User: Which surface does this nanobody cover on its target, an Impact N-terminal domain-containing protein from Spiroplasma?

Target sequence, possibly a single domain: MIFLKILTDNKVFKEELTIKKSKFITYIAKIKCKSELEEFIKISTDKNATHNCYAFRYGDEKLTYGYNNDGEPNGTAGEPLLKLIEINELTNIIIFVKRYYGGIKLGTGGLQKAYSSVAIDLLKEVNLKKLEFLNLIEIEFKISDVKSIGLFLKNISKEIKYNYVDDKVFAKFKVDNIEKLEPIKNKINIIKKEQGYY

Starting nanobody: QVQLQESGGGLVQAGGSLRLSCAASGFTLSHMRTGWYRQAPGKEREFVAAILDETMITYADSVKGRFTISRDNAKNTVYLQMNSLKPEDTAVYYCAALGAVFRGSPAYWGQGTQVTVSS

The predicted pose of the binder on its target:
């Protein structure tokens, strides 16, 4: 069983902090795969920043993770950010921090605090949900049954997508247990079933 | 409800300039990547420019140096200043609000504004 949490929306959470004249701009965003990770890093990296640091983790049973200190001392930038992701049990996330050096050194402990403090505060503001192992189901049924089946499906799934073709209705939804379809099994035809983490 | 309203399109001679505006309602622009796409007749919609903040601005190669994207947070409006316009810039320009990445869905789209550049 996997105990991981994901961001529920796609907005970019952002905050900045100035400490000893250095400006740190922190972004927290959802990324779900390598291509999204690479795109976010590319668009977020500022060549005018002194350091572009980040940590990420994505996946479910097999986790892909990493960090970049971008020239900051070991243990002071990307590594604390990755630890935040791990401690908060997060996946499908990147924490990206740009530093604009202001001329006053912070020391190793000060850097660790500066890189992590805004991210800690931002993580309190995000909306999270537990990553669930669900069945992605597509069913087919007669349009004459749409009212009764629709009411039933509303009770077992949060989001249902309907497609109407002639006298048939197609519905896509997610459920934790396919056995929940038993009450309507004689009215439906299951077209597709996939399991995965959502 | 999220709404995006474009304005500022029109007819201009090659070498001229136009400024597009996109007013947003139902969300705060500083929390979303916002930008411009365009679609010429018979072609797919293509990326033009996007902004999240002053350190996170992206342009398509075809418009770099000629177009400038900016934002007025007080007016919740994003702008596209288009200079040195060419006939190939002729298209319907759409304002879009995106998530963390350009491919993130769903995107919110404006209705579009026509830009026509005559030779």
């Amino acid at each position: 069983m996997i105990f991981l949490k994901i961001l529920t929306d796609n907005k970019v959470f952002k905050e900045e902090l100035t400490i000893k004249k250095s400006k740190f701009i922190t972004y927290i965003a959802k990324i779900k795969c390598k291509s999204e990770l690479e795109e976010f890093i590319k668009i977020s990296t500022d060549k005018n920043a002194t350091h572009n640091c980040y940590a990420f983790r994505y996946g479910d049973e097999k986790l892909t993770y990493g960090y970049n200190n971008d020239g900051e001392p070991n243990g002071t930038a990307g590594e604390p950010l990755l630890k935040l992701i791990e401690i908060n049990e997060l996946t499908n996330i990147i924490i990206f921090v740009k530093r604009y050096y202001g001329g006053i050194k912070l020391g190793t402990g000060g850097l660790q605090k500066a890189y992590s403090s805004v991210a800690i505060d931002l993580l309190k503001e995000v909306n999270l949900k537990k990553l669930e192992f669900l069945n992605l189901i597509e069913i087919e049924f007669k349009i004459s049954d749409v009212k009764s089946i629709g009411l039933f499906l509303k009770n077992i799934s949060k989001e249902i997508k309907y497609n109407y073709v002639d006298d048939k209705v197609f519905a896509k939804f997610k459920v934790d247990n396919i056995e929940k379809l038993e009450p309507i099994k004689n009215k439906i035809n299951i077209i597709k079933k996939e399991q995965g983490y959502y | 409800q999220v709404q995006l309203q474009e304005s500022g399109g029109g007819l201009v001679q090659a070498g001229g300039s136009l400024r597009l505006s996109c007013a947003a309602s139902g969300f705060t622009l500083s929390h979303m990547r916002t930008g411009w796409y365009r679609q010429a007749p018979g072609k797919e919609r293509e990326f033009v420019a996007a902004i999240l903040d002053e350190t996170m601005i992206t342009y398509a190669d075809s418009v770099k140096g000629r177009f400038t994207i900016s934002r007025d947070n007080a007016k919740n409006t994003v702008y596209l200043q288009m200079n040195s316009l060419k006939p190939e810039d002729t298209a319907v320009y759409y304002c879009a609000a995106l998530g963390a990445v350009f491919r993130g869905s769903p995107a919110y789209w404006g209705q579009g504004t026509q830009v026509t550049v005559s030779s």

Reply: It covers a helical face carrying target E36, E39, F40, I43 and S44, strands bearing K14, Y27 and K98, and a loop with N10, K11 and V12. Numbering is sequential along each chain, with no antibody scheme. All structures and binding effects here are computed predictions, not laboratory measurements.

User: What would you expect if R103→S were applied to the binder?

Reply: Expect stronger binding, probably, and this becomes the running best. In CDR3, the arginine only grazes target E39, whereas serine hydrogen-bonds to it through both backbone and side chain. A short polar residue seems to suit this glutamate better than a long, positively charged one.

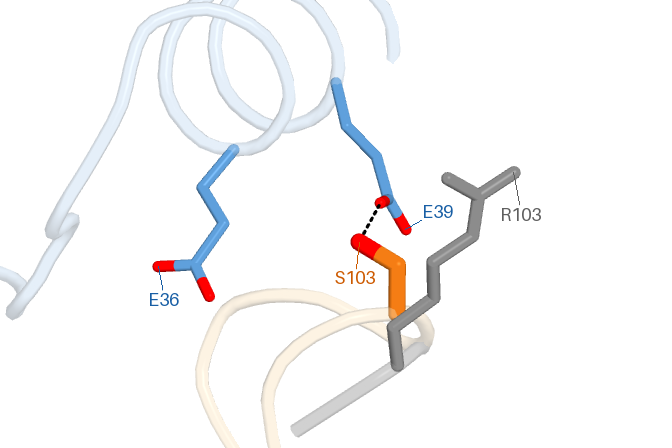
R103→S near target E36 and E39, with the old side chain gray, the new one orange and target residues blue. The close-ups each come from a single predicted structure, whose polar contacts are dashed; the text follows the consensus of the predictions, so the two can differ.

User: Before I put L52→M on the order sheet, does it hurt binding?

Reply: No, it is predicted to be essentially neutral, so leucine stays. This CDR2 position keeps touching target V12 and trades Y27 for K14. Elsewhere, binder V101 leaves target F40 and binder S103 loses its backbone bond to target E39, which may offset any benefit.

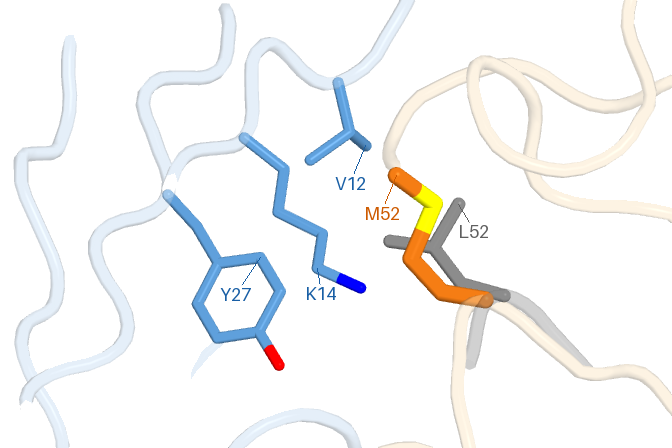
L52→M with target V12, K14 and Y27.

User: Is T58→D + S103→K expected to increase affinity?

Reply: No, a decrease is expected, and neither mutation is kept. Position 58 in CDR2 only brushes target I43 either way, while lysine gives up serine's hydrogen bonds to target E39. That loss is a plausible cause, but this step does not separate the two mutations.

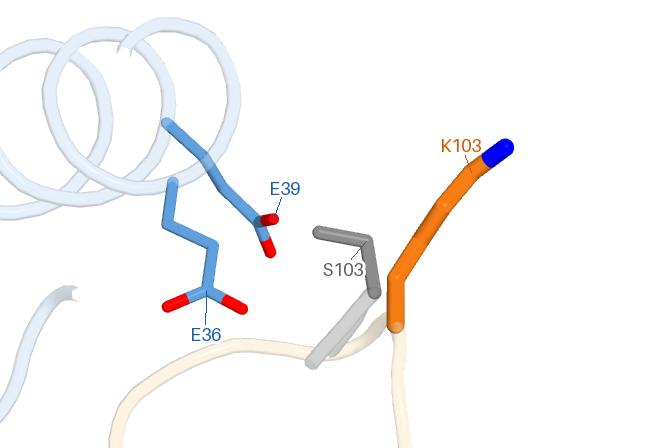
S103→K with target E36 and E39.

User: What would you expect from F102→P?

Reply: Expect roughly unchanged binding, so the running best stands. Proline in CDR3 still rests against target E39 but, having no amide hydrogen, loses phenylalanine's backbone bond to it. Binder R33 gains contact with target V12. The aromatic ring appears dispensable.

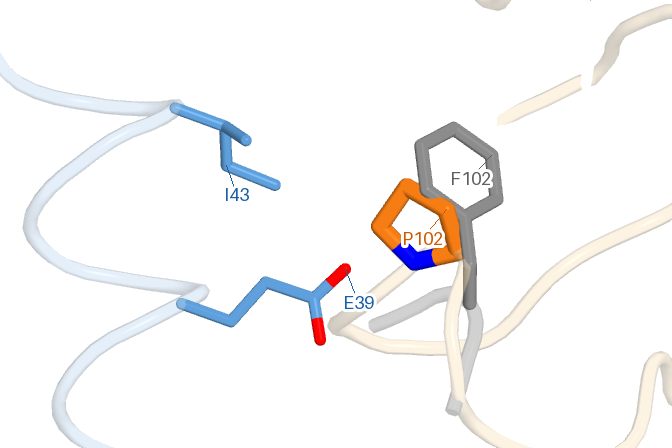
F102→P with target E39 and I43.

User: Before I order R33→Y, does it hurt binding?

Reply: Yes, predicted binding suffers badly, and arginine stays. In CDR1 it lies against target I43, whereas the tyrosine variant cannot be placed reliably on the target, leaving no contacts to explain the drop.

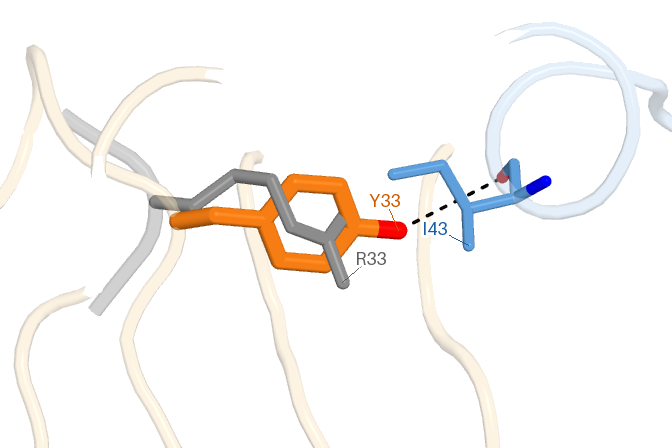
R33→Y with target I43.

User: Is G104→S expected to increase affinity?

Reply: No, little change is expected, and glycine stays. This CDR3 glycine has no stable target contact, and serine only skims target N10. Binder S103 shifts its hydrogen bonding from target E39 to E36, and binder R71 approaches the similarly charged target K14, with no apparent net benefit.

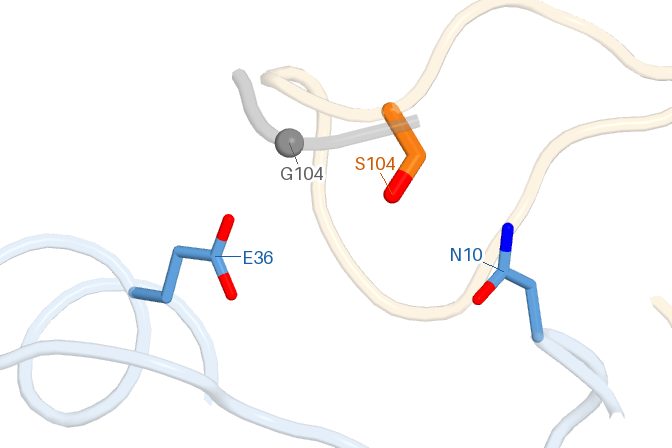
G104→S with target N10 and E36.

User: What would you expect if T58→L + S103→L were applied?

Reply: Expect much weaker binding, likely, so both are dropped. The variant has no trustworthy modelled placement. Binder T58 has little contact with target I43 to lose, while leucine cannot reproduce the serine hydroxyl's bond to target E39. That suggests position 103 matters, though either mutation could contribute.

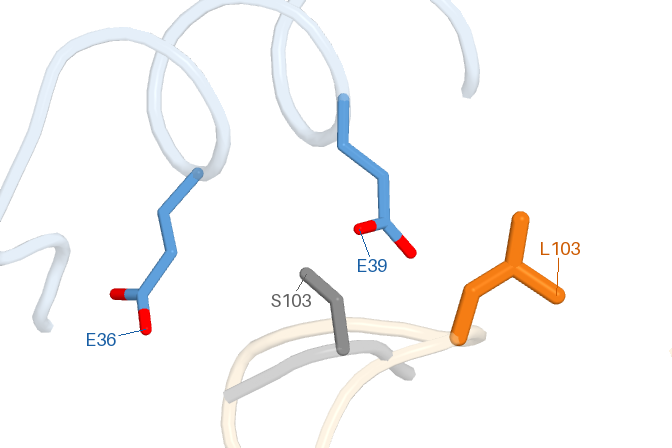
S103→L with target E36 and E39, the variant laid onto the earlier design's pose.

User: Before F102→P + A107→L goes on the order sheet, does it hurt binding?

Reply: No, it is predicted to help, and both mutations join the running best. Proline loses the backbone bond to target E39 but lies against both E39 and I43. Binder M56 also reaches target I43, while binder V101 leaves target F40 and binder R71 nears target K14.

Since proline alone is about neutral, leucine seems to make the difference, by itself or together with proline. Neither residue at CDR3 position 107 touches the target consistently here, so the contacts do not show how.

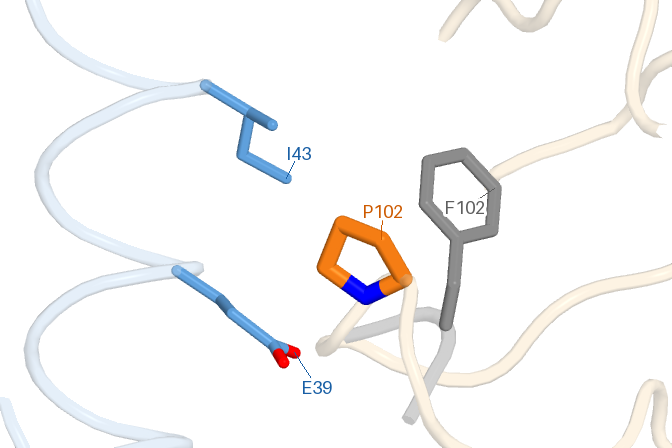
F102→P with target E39 and I43.

User: Is R33→F expected to increase affinity?

Reply: No, it is expected to stay about level, and arginine remains. Phenylalanine preserves the contact with target I43. Binder H31, M56 and T58 gain contacts with target K11, F40 and I43 respectively, while binder D53 fits less closely against target K14. A positive charge at position 33 therefore seems unnecessary.

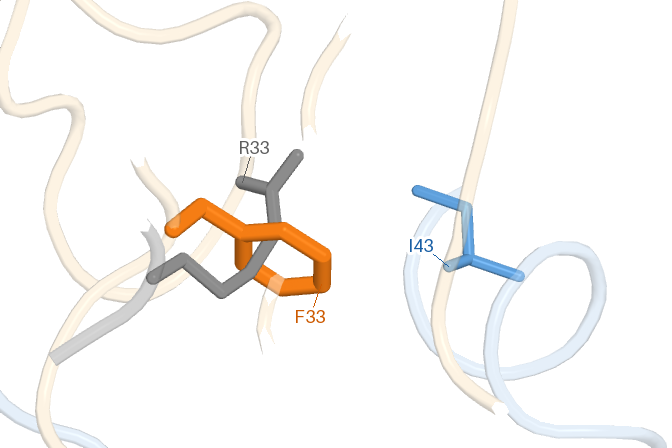
R33→F with target I43.

User: What would you expect from M56→H?

Reply: Expect much the same binding, so methionine stays. Histidine fills the same CDR2 spot against target Y27, I43 and S44, adding a hydrogen bond to S44. Some contacts form elsewhere, but binder R33 loses target I43. The new bond may only repay the cost of taking a polar ring out of water.

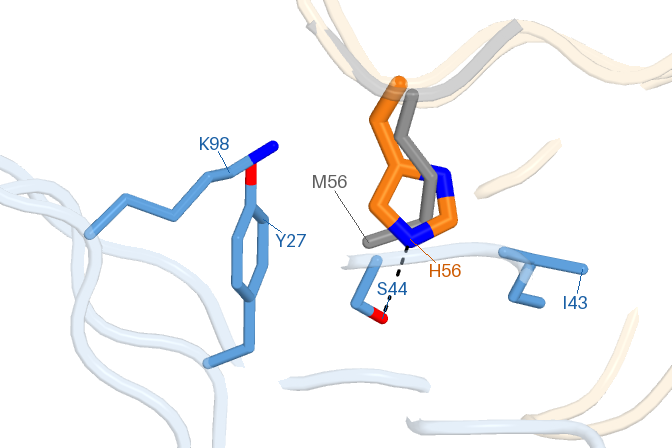
M56→H with target Y27, I43, S44 and K98.

User: Before I order D53→Q, tell me: does it hurt binding?

Reply: Yes, predicted binding suffers severely, and aspartate is retained. This CDR2 residue forms a salt bridge with target K14 and a hydrogen bond with target Y27. The glutamine variant yields no dependable pose, but a longer, uncharged side chain would forfeit the salt bridge and probably disturb the hydrogen bond.

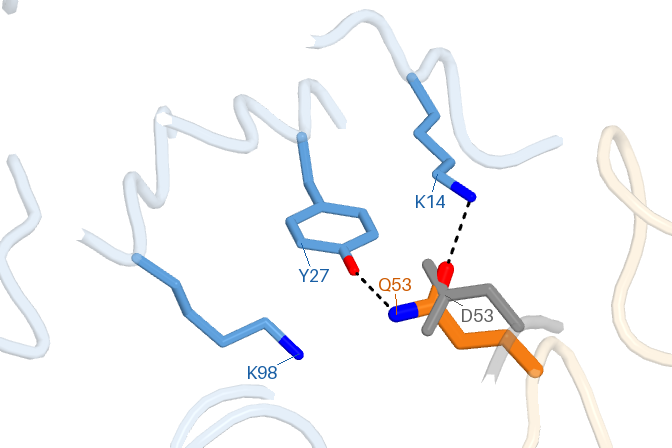
D53→Q with target K14, Y27 and K98.

User: Is R33→L + V101→T expected to increase affinity?

Reply: No, a large decrease is expected, and the pair is set aside. Leucine still meets target I43, and threonine in CDR3 keeps target E36 while adding F40. Despite other new contacts, hydrogen bonds disappear between binder D53 and target Y27, and between binder T55 and target K98. Disturbing that CDR2 network may be the cost, though neither mutation can be singled out.

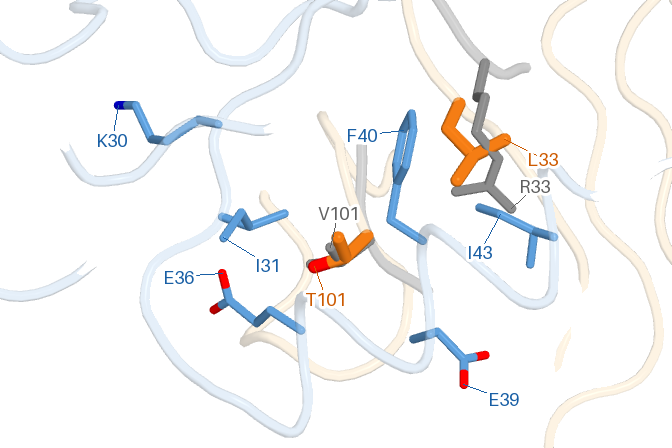
R33→L + V101→T with target K30, I31, E36, E39, F40 and I43.

User: What would you expect if M56→Y were applied?

Reply: Expect far weaker binding, likely, so methionine remains. Tyrosine keeps target Y27, I43 and S44, adds F40 and hydrogen-bonds to S44. Binder R33 loses target I43, but that also happens with the tolerated histidine, so the contacts do not explain the drop. The larger ring may strain the fit.

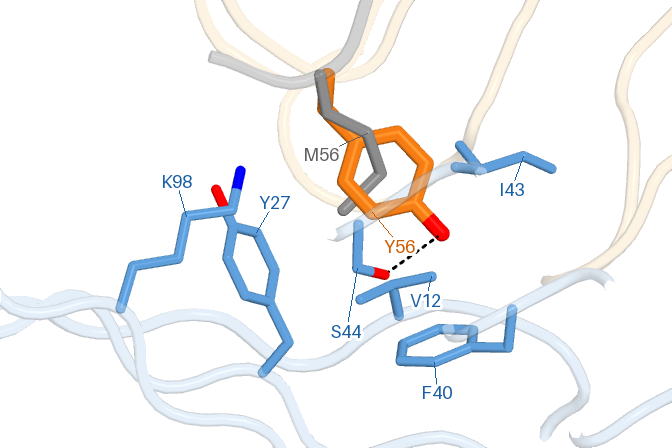
M56→Y with target V12, Y27, F40, I43, S44 and K98.

User: Before I put R33→I on the order sheet, does it hurt binding?

Reply: Yes, modelled binding suffers, and the running best is unchanged. Isoleucine touches target V12 instead of I43. Other binder residues gain contacts on the helix, but the backbone hydrogen bond between binder A100 and target N10 disappears. A short, branched side chain may seat the loops less well.

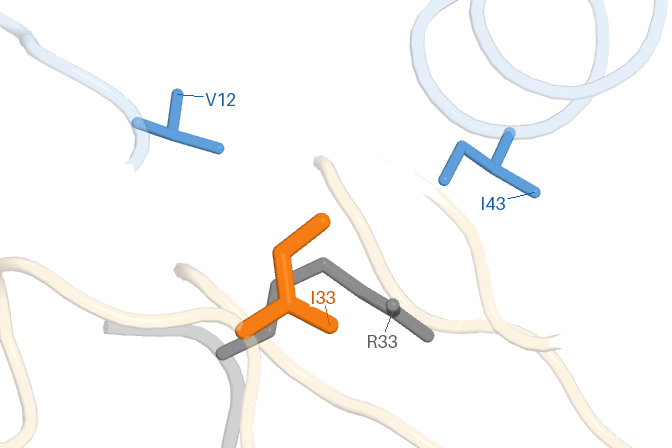
R33→I with target V12 and I43.

User: Is L52→M expected to increase the affinity of the present running best?

Reply: Yes, an increase is expected, and the mutation is carried forward. Methionine again keeps target V12 and exchanges Y27 for K14. This time binder S103 holds its backbone bond, binder T55 gains target Y100, and binder L107 gains target K11. The same mutation is about neutral without binder P102 and L107, so its value appears to depend on CDR3.

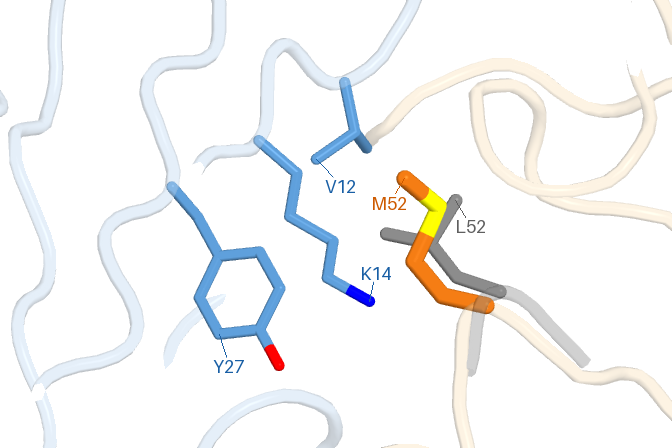
L52→M with target V12, K14 and Y27.

User: What would you expect from R33→Y + L107→A?

Reply: Expect much weaker binding, probably, and neither is kept. Tyrosine still touches target I43, while alanine swaps leucine's contact with target K11 for a backbone bond to target K161. Binder H31 gains contacts with target K11 and V12, but binder M52, T55 and A100 lose target K14, Y100 and N10 respectively. Tyrosine's earlier result makes it a suspect, though removing leucine may also matter.

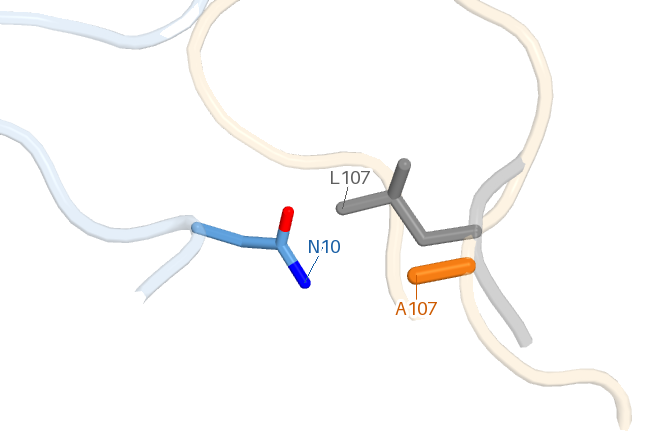
L107→A with target N10, the old binder laid onto the new pose.

User: Which design ranks highest overall?

Reply: The one carrying L52→M + F102→P + R103→S + A107→L. It has a confidently modelled interface and is predicted to bind far better than the start.

Its sequence is: QVQLQESGGGLVQAGGSLRLSCAASGFTLSHMRTGWYRQAPGKEREFVAAIMDETMITYADSVKGRFTISRDNAKNTVYLQMNSLKPEDTAVYYCAALGAVPSGSPLYWGQGTQVTVSS

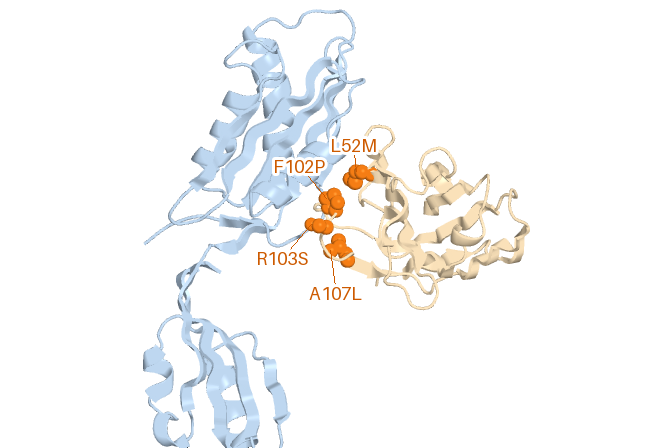
The whole final complex, with the target pale blue, the binder pale orange and side chains that differ from the start as orange spheres.

User: What does this target want from a binder?

Reply: On the strands, the predictions favor a polar CDR2 anchor: binder D53 pairing with target K14 and Y27, and binder T55 bonding to target Y27 and K98. Flexible methionines at binder positions 52 and 56 cover the neighboring surface, with histidine tolerated at 56.

On the helix, they favor a small hydrogen-bonding serine at binder 103 facing target E39, and arginine or phenylalanine at binder 33 against target I43. Binder P102 and L107 are favored together, while the backbone of binder A100 holds target N10.

The predictions argue against glutamine at binder 53, tyrosine at 33 or 56, and isoleucine at 33. Long side chains at 103 also look unfavorable, though lysine and leucine appear only in paired mutations. Extra contacts alone do not ensure better predicted binding, especially when existing hydrogen bonds are lost.